Antibody substitutions against an HTH hxlR-type domain-containing protein

The target is an HTH hxlR-type domain-containing protein from Bacilli: MTQPNCTHKCSSYHQAIEFIGKRWMGMIIYSLLSGPKRYHEIHTLIPGISDRLLTERLNELVDAGLINKKLIDSSIKKVEYELTPNGLAFNDVILSIQKWIDLCDFEKQTNESK

The starting binder is an antibody Fv: VH: QVQLVQSGAEVKKPGASVKVSCKASGYTFTSSYLHWVRQAPGQGLEYMGWITASPGVTNYAQKFQGRVTMTRDTSISTVYMEVRRLRSDDTAVYYCATLDSDSSVWGQGTLVTVSS VL: DIVMTQSPSSLSASVGDRVTITCRASQNFVDFVHWYQHEPGKAPKLLIYAADELAGGVTSRFSGSGSGTDFTLTISTLQPEDFATYYCLQTVFVPFTFGGGTKVDIK

Predicted structure:
Amino acid sequence: MTQPNCTHKCSSYHQAIEFIGKRWMGMIIYSLLSGPKRYHEIHTLIPGISDRLLTERLNELVDAGLINKKLIDSSIKKVEYELTPNGLAFNDVILSIQKWIDLCDFEKQTNESK
Amino acid sequence: QVQLVQSGAEVKKPGASVKVSCKASGYTFTSSYLHWVRQAPGQGLEYMGWITASPGVTNYAQKFQGRVTMTRDTSISTVYMEVRRLRSDDTAVYYCATLDSDSSVWGQGTLVTVSS
Amino acid sequence: DIVMTQSPSSLSASVGDRVTITCRASQNFVDFVHWYQHEPGKAPKLLIYAADELAGGVTSRFSGSGSGTDFTLTISTLQPEDFATYYCLQTVFVPFTFGGGTKVDIK
Repeated sequence: MTQPNCTHKCSSYHQAIEFIGKRWMGMIIYSLLSGPKRYHEIHTLIPGISDRLLTERLNELVDAGLINKKLIDSSIKKVEYELTPNGLAFNDVILSIQKWIDLCDFEKQTNESK
Repeated sequence: QVQLVQSGAEVKKPGASVKVSCKASGYTFTSSYLHWVRQAPGQGLEYMGWITASPGVTNYAQKFQGRVTMTRDTSISTVYMEVRRLRSDDTAVYYCATLDSDSSVWGQGTLVTVSS
Repeated sequence: DIVMTQSPSSLSASVGDRVTITCRASQNFVDFVHWYQHEPGKAPKLLIYAADELAGGVTSRFSGSGSGTDFTLTISTLQPEDFATYYCLQTVFVPFTFGGGTKVDIK
């Protein structure tokens, strides 16, 4: 079994940043951190996203193995989206972003007082 | 049918640590979130954080970041919640819970008393 | 963290009264506010989920409404078993946060 080419480490980082940096992608992942949600629940949490784009982002996340689309009750076709273990690992990225935002607010507040 | 059973009451001195267990039965442990909530005497409910059974990802409320550690042992369907550097205001009943969108199951609660 | 401001913090009421409790979120969001009933010595009990949905096994005396930032729990005809403390909970963003609680006492 061959391993990925190590000379492409920067390429993998770039690809990850470009993927997660797609419009609304981070907000969709964030909305699922609190647990599984149905399509309309996700849509409601992200005002301004179109149905076309939300569907596209959800499909991209499923294809990347970051979320699952689960049929909860086949009799009423109740479907939920949930983070996979790989998707849940994004929790640490979100926490780092929140910490960075808090530091920026602190620094802004400190600069204003000068 | 989901059931959550917690370890018994504990008495601790300030500066010590306490580790509360929560054993789950009656559901697929590896695909669920377990939440921890506490209530100090005369106070309201206070959310502490969650842990997933697999892969063991945690998220803590800001107040508890750095003092609380949640772990799990999937072989016995049990999660643990540890509070370090205990203070008298950590005296509370600690609950583990599932907090699904349309239902919840709670443990019986664990009284932790921190006496100075 | 999302702040849930619950009011009133306590109230006195008689059996048969209509009781209204409010909860205001620090950020605008929809349908992810839940209401719990809590008696000392017992585990909390879910009453209303997703702002206005009645939880399984809960009497229809309880109802919920609201969206955005303002949410309301109503008890239409207060019964002796309803004297407890009530909490709103948001589950939109982590960490989850409870309101400060509303203690409903017998008058």

The site spans target helices and a loop. The binder's heavy CDR-H2 lies against target P85, L88 and N91, while light CDR-L3 meets target Y30, L33, S34 and L45. Light CDR-L1 covers target K37, E41, T44 and L45.

Binder residues are marked heavy or light and numbered sequentially along each chain. All structures and binding effects here are computed predictions, not measurements.

1. Does the mutant with heavy S32Y and light F93L bind more tightly than the starting design? Prediction: No, binding is far weaker. Originally, heavy S32 has no steady contact and light F93 rests against target Y30. The mutant cannot be placed reliably on the target, and the effects of the two substitutions cannot be separated.

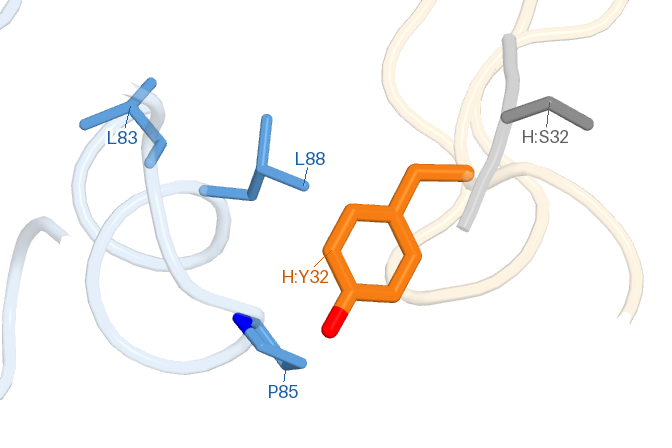
Heavy S32Y near target L83, P85 and L88, with the old side chain gray, the new one orange and target residues blue. Dashes in these pictures mark polar contacts in a single prediction; some don't hold up in repeat predictions, and the text doesn't count them.

2. Could heavy V57Y give the binder a tighter hold? Prediction: No, a much looser one. The valine packs against target L88 and N91, whereas the tyrosine mutant has no dependable bound arrangement. An aromatic ring may be too large for this spot.

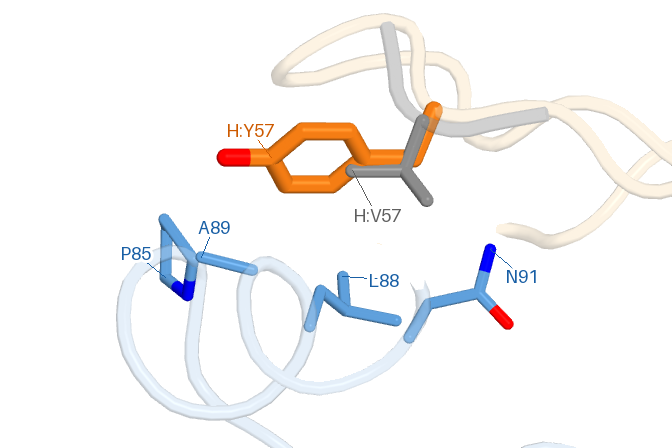
Heavy V57Y beside target P85, L88, A89 and N91.

3. Do heavy N59D and light F93L together strengthen or weaken binding? Prediction: They weaken it greatly. Heavy N59 hydrogen-bonds to target N91, and light F93 contacts target Y30. With both replaced, the binder's placement is uncertain. Either substitution could be responsible, since light F93L is never tested alone.

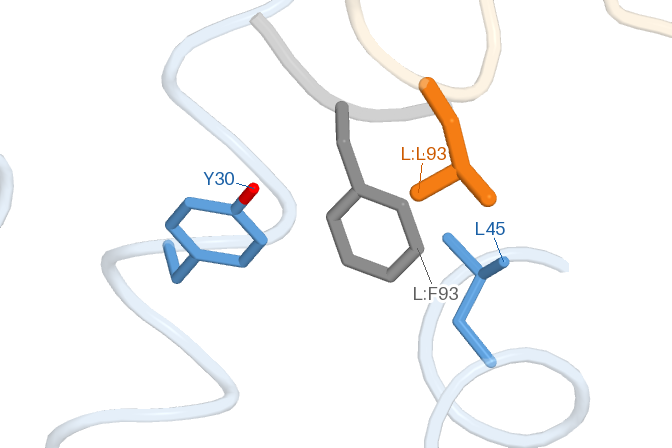
Light F93L with target Y30 and L45.

4. How does heavy V57K rate as a change to binding? Prediction: Very harmful, most likely. A long, charged side chain replaces the valine next to target L88 and N91, and no convincing complex emerges. Lysine probably fits poorly where a compact, nonpolar group meets the target's leucine.

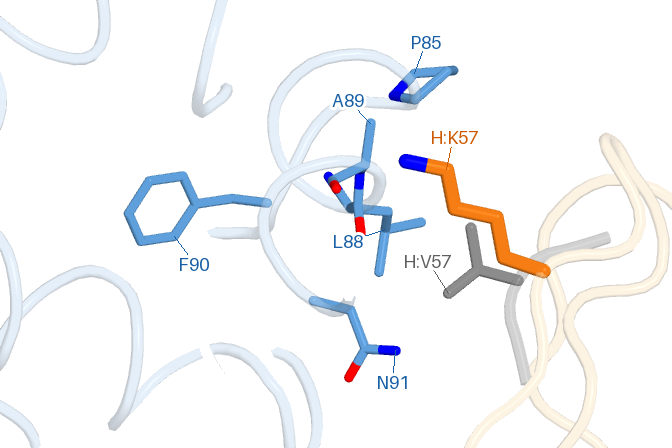
Heavy V57K, laid onto the earlier design's pose, near target P85, L88, A89, F90 and N91.

5. Does light V30A hurt binding? Prediction: No, binding is essentially unchanged. Alanine touches target T44 as valine does, which suggests that this contact needs little bulk. The starting design remains the best design so far.

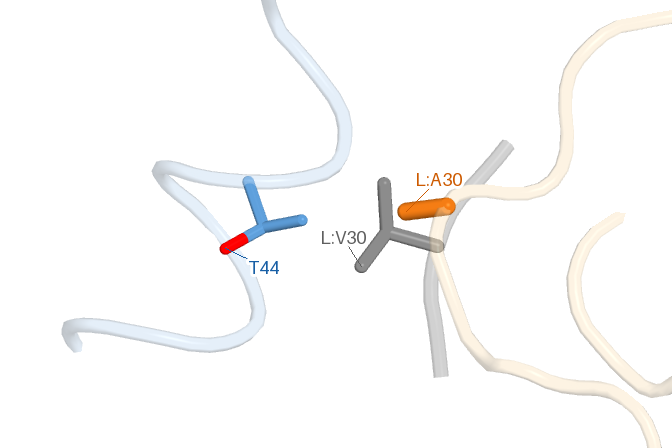
Light V30A next to target T44.

6. Does the heavy P55A mutant bind more tightly than the best design so far? Prediction: No, binding is weaker. Proline sits against target P85 and L88, but the alanine mutant's contacts cannot be assigned with confidence. The proline ring may both supply nonpolar surface and hold CDR-H2 in shape.

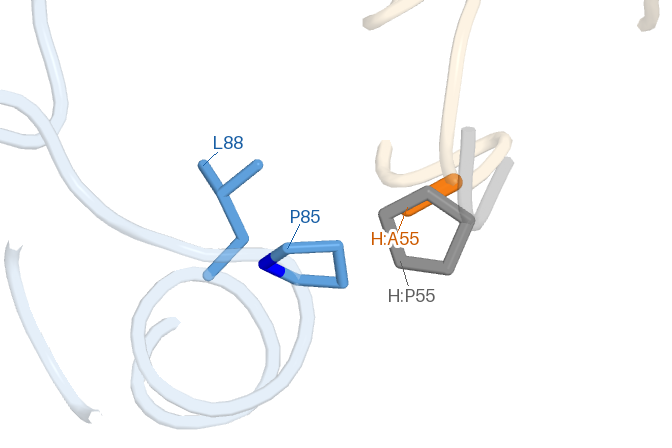
Heavy P55A beside target P85 and L88.

7. Could heavy N59E tighten the hold on the target? Prediction: No, the hold is far looser. The asparagine hydrogen-bonds to target N91, while the mutant finds no reliable position. Glutamate is longer, charged and unable to donate a side-chain hydrogen bond, any of which could spoil the pairing.

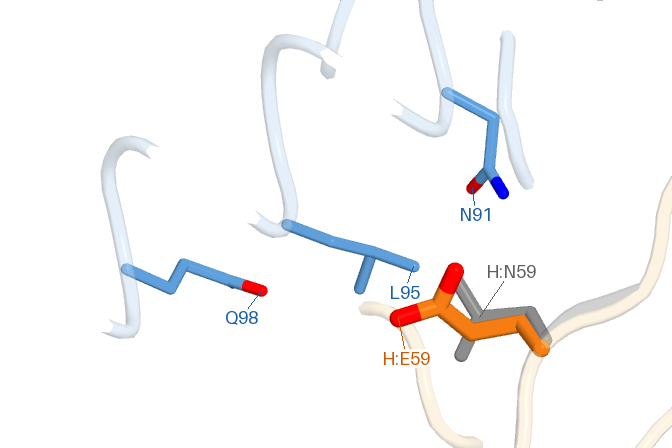
Heavy N59E, overlaid on the earlier design's pose, with target N91, L95 and Q98.

8. Does heavy V57L strengthen or weaken binding? Prediction: It weakens it sharply. Valine's packing on target L88 and N91 again gives way to an uncertain complex. Leucine is also nonpolar, so the likely problem it shares with tyrosine and lysine is size or shape.

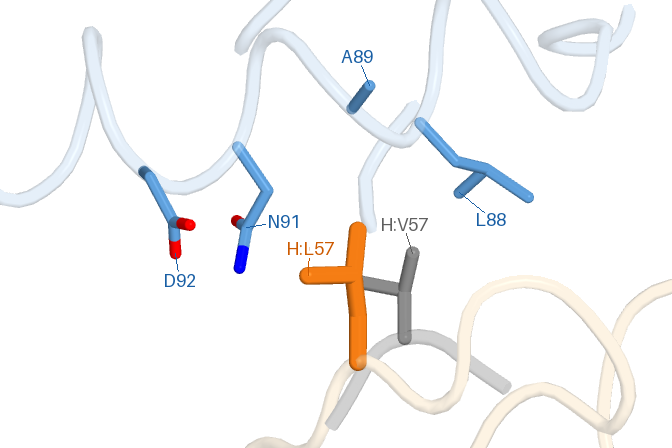
Heavy V57L near target L88, A89, N91 and D92.

9. How does heavy S101R rate as a change to binding? Prediction: Beneficial, most likely. This CDR-H3 serine makes no lasting contact, whereas arginine forms salt bridges with target E41 and E80. It also approaches the positive target R38, but the attractions apparently outweigh that repulsion. This mutant becomes the best design so far.

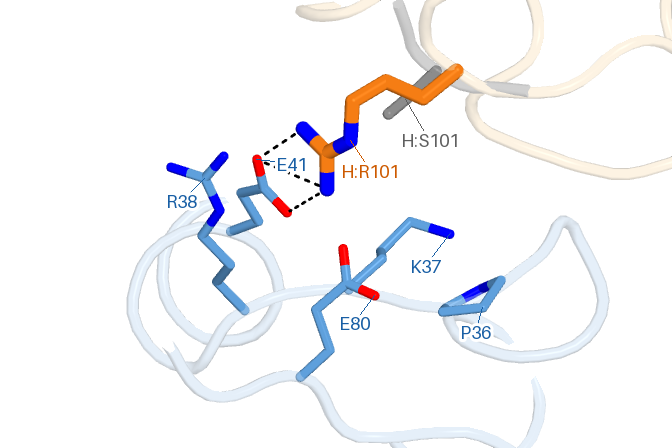
Heavy S101R among target P36, K37, R38, E41 and E80.

10. Does adding heavy D102Y hurt binding? Prediction: No, it helps. The CDR-H3 aspartate has no steady partner, while tyrosine hydrogen-bonds to target E80. Removing a negative charge near that glutamate may also help. Elsewhere, heavy Y33 gains packing on target L88 and light F32 on target K37, although light D31 comes near the like-charged target E41. The substitution is carried forward with heavy S101R.

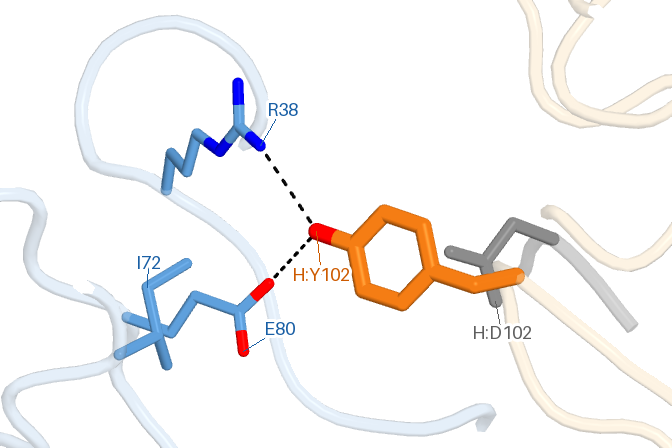
Heavy D102Y with target R38, I72 and E80.

11. Does the light V30H mutant bind more tightly than the best design so far? Prediction: No, binding is essentially unchanged. Valine contacts target T44, and histidine adds target H40 and E41. The wider contact brings no evident gain, so valine stays.

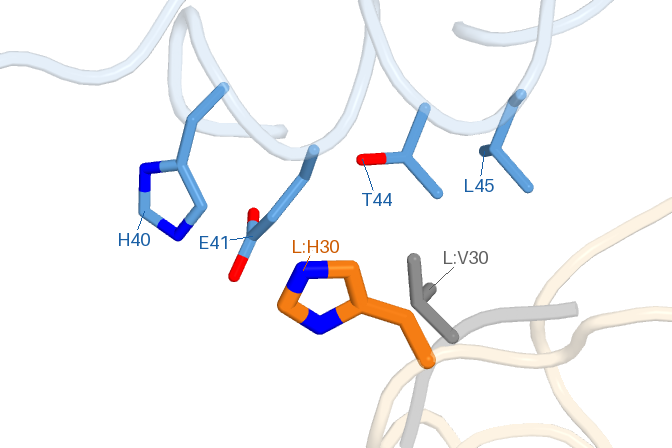
Light V30H beside target H40, E41, T44 and L45.

12. Could heavy T58N with light T91H give a tighter hold? Prediction: No, the hold stays similar. Heavy position 58 keeps its hydrogen bond to target N91, plausibly because it uses the backbone. Light T91 only grazes target S34, whereas histidine packs against it and hydrogen-bonds to it. Heavy W50, R101 and Y102 gain packing, but heavy V57 loses target L88 and light V30 loses target T44. These shifts may cancel, and neither substitution is kept.

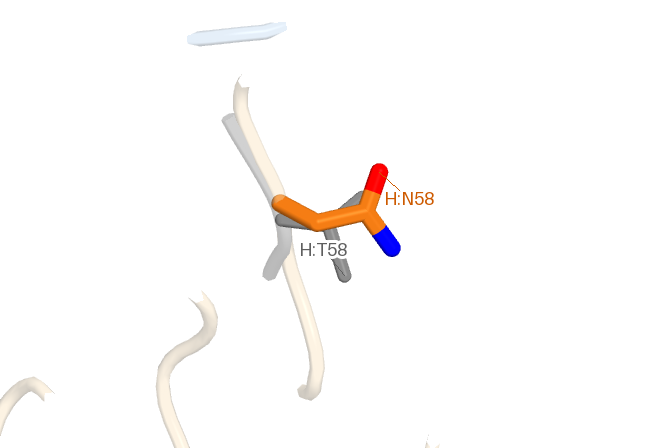
Heavy T58N, with no target residue close enough to be drawn.

13. Does light F96I strengthen or weaken binding? Prediction: It weakens it. The CDR-L3 phenylalanine lies against target S34, which isoleucine hardly reaches. Light F93 gains a contact with target M27 and light D31 is no longer close to target E41, but these changes seem not to make up for the ring.

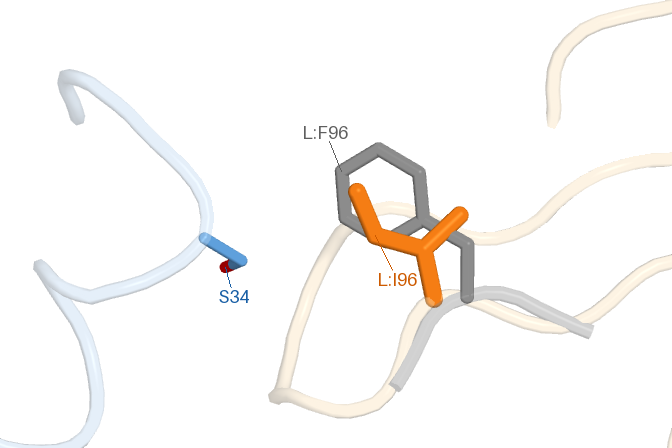
Light F96I next to target S34.

14. How do heavy S54A and heavy R101P rate together? Prediction: Very harmful to binding, most likely. Heavy S54 only brushes target P85 and L88, while heavy R101 bridges target E41 and E80. The mutant yields no trustworthy complex. Proline cannot form those salt bridges and may distort CDR-H3, though the pair does not isolate its effect.

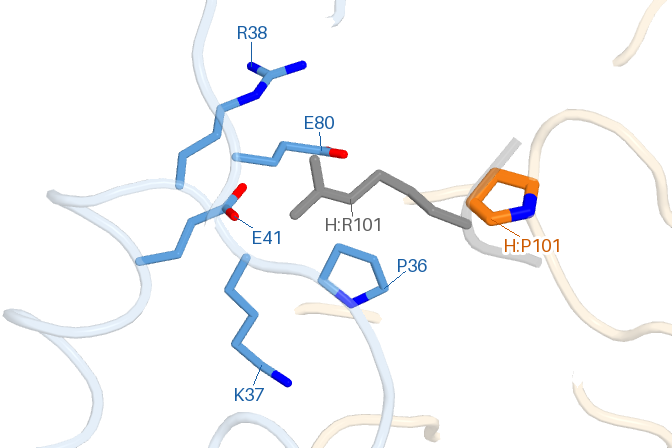
Heavy R101P, laid onto the earlier design's pose, among target P36, K37, R38, E41 and E80.

15. Does light T91S hurt binding? Prediction: No, binding stays much the same. Threonine's faint contact with target S34 becomes a hydrogen bond from the serine's backbone. As in the histidine mutant, closer contact here brings no clear benefit, and threonine is retained.

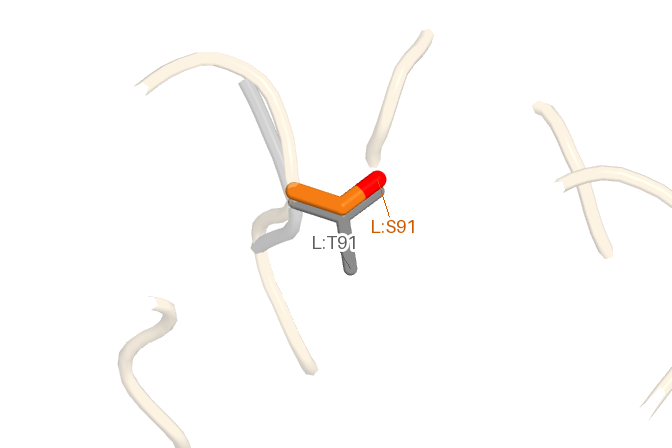
Light T91S, with no target residue near enough to show.

16. Does the mutant with heavy S54Y and light V30I bind more tightly than the best design so far? Prediction: Yes, it binds more tightly. Heavy Y54 packs against target P85, where serine only skims target P85 and L88. Light I30 keeps valine's contact with target T44 and adds target E41 and L45. Both larger side chains may improve the fit, but neither can be credited alone. Both are carried forward.

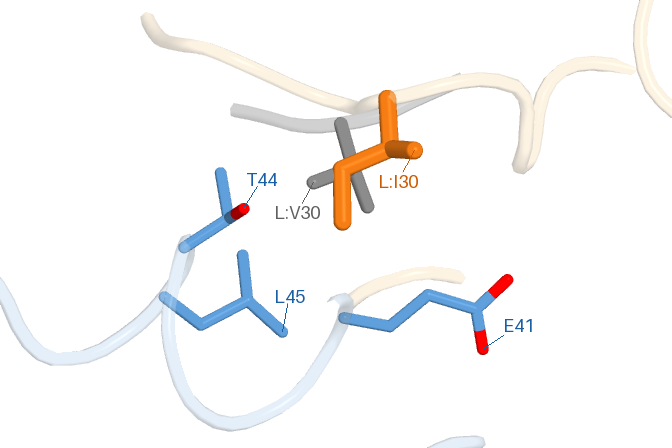
Light V30I beside target E41, T44 and L45.

17. Could heavy T28S tighten the binder's hold? Prediction: No, the hold stays similar. Neither threonine nor serine at this CDR-H1 position contacts the target consistently, which probably explains the indifference. Threonine stays.

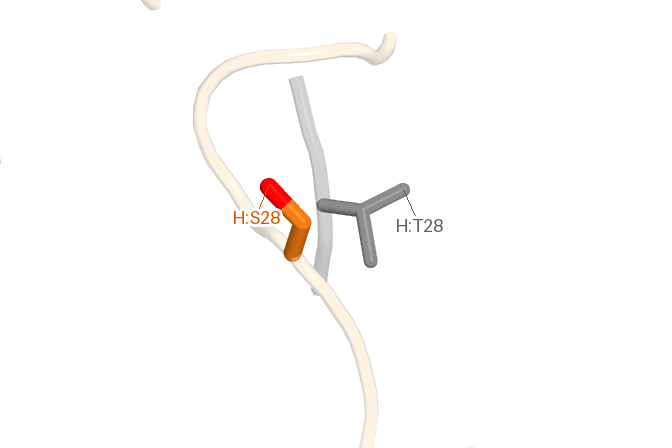
Heavy T28S, with no target residue within drawing range.

18. Does heavy T52V strengthen or weaken binding? Prediction: Neither; binding stays about the same. The two side chains have similar shapes, and both rest on target L88. Heavy V57 gains contact with target N91 while heavy Y33 loses target L88. The substitution is not kept.

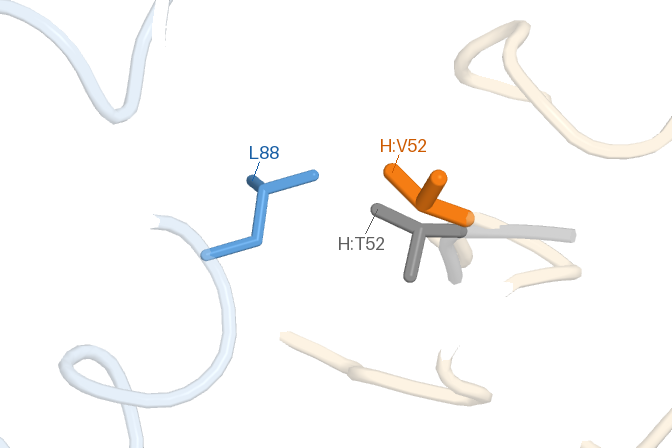
Heavy T52V next to target L88.

The best design overall is mutant 16, which carries heavy S54Y, S101R and D102Y with light V30I. Its interface is modelled with confidence, and it is predicted to bind far better than the start.

Its sequence is: VH: QVQLVQSGAEVKKPGASVKVSCKASGYTFTSSYLHWVRQAPGQGLEYMGWITAYPGVTNYAQKFQGRVTMTRDTSISTVYMEVRRLRSDDTAVYYCATLDRYSSVWGQGTLVTVSS VL: DIVMTQSPSSLSASVGDRVTITCRASQNFIDFVHWYQHEPGKAPKLLIYAADELAGGVTSRFSGSGSGTDFTLTISTLQPEDFATYYCLQTVFVPFTFGGGTKVDIK

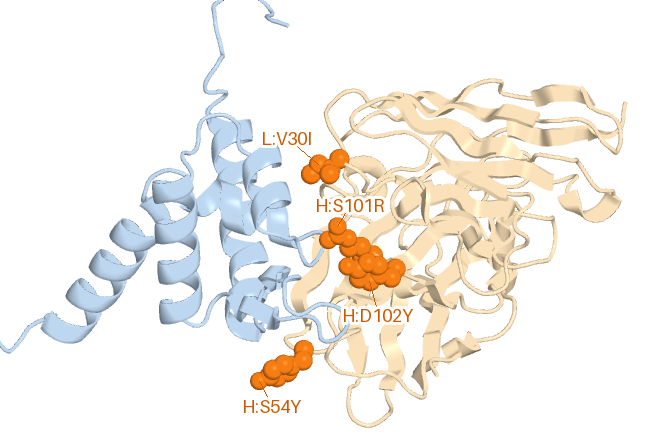
The whole final complex, with the target pale blue, the binder pale orange and side chains that differ from the start as orange spheres.

What does this target want from a binder? At target E41 and E80, the predictions favor a long, positive side chain and a neutral hydrogen-bond partner, supplied by heavy R101 and Y102. Along target P85, L88 and N91, they favor compact heavy P55 and V57 and the neutral amide of heavy N59. Heavy Y33 and light V92, F93, V94 and F96 cover the region around target Y30, L33 and S34, with a ring preferred at light 96. Heavy Y54 and light I30 are favored as a pair that extends the packing.

The predictions argue against larger residues at heavy 57, an acid at heavy 59, and losing the rings at heavy 55 or light 96. Light F93L and heavy R101P also warrant caution, although each appears only alongside another substitution.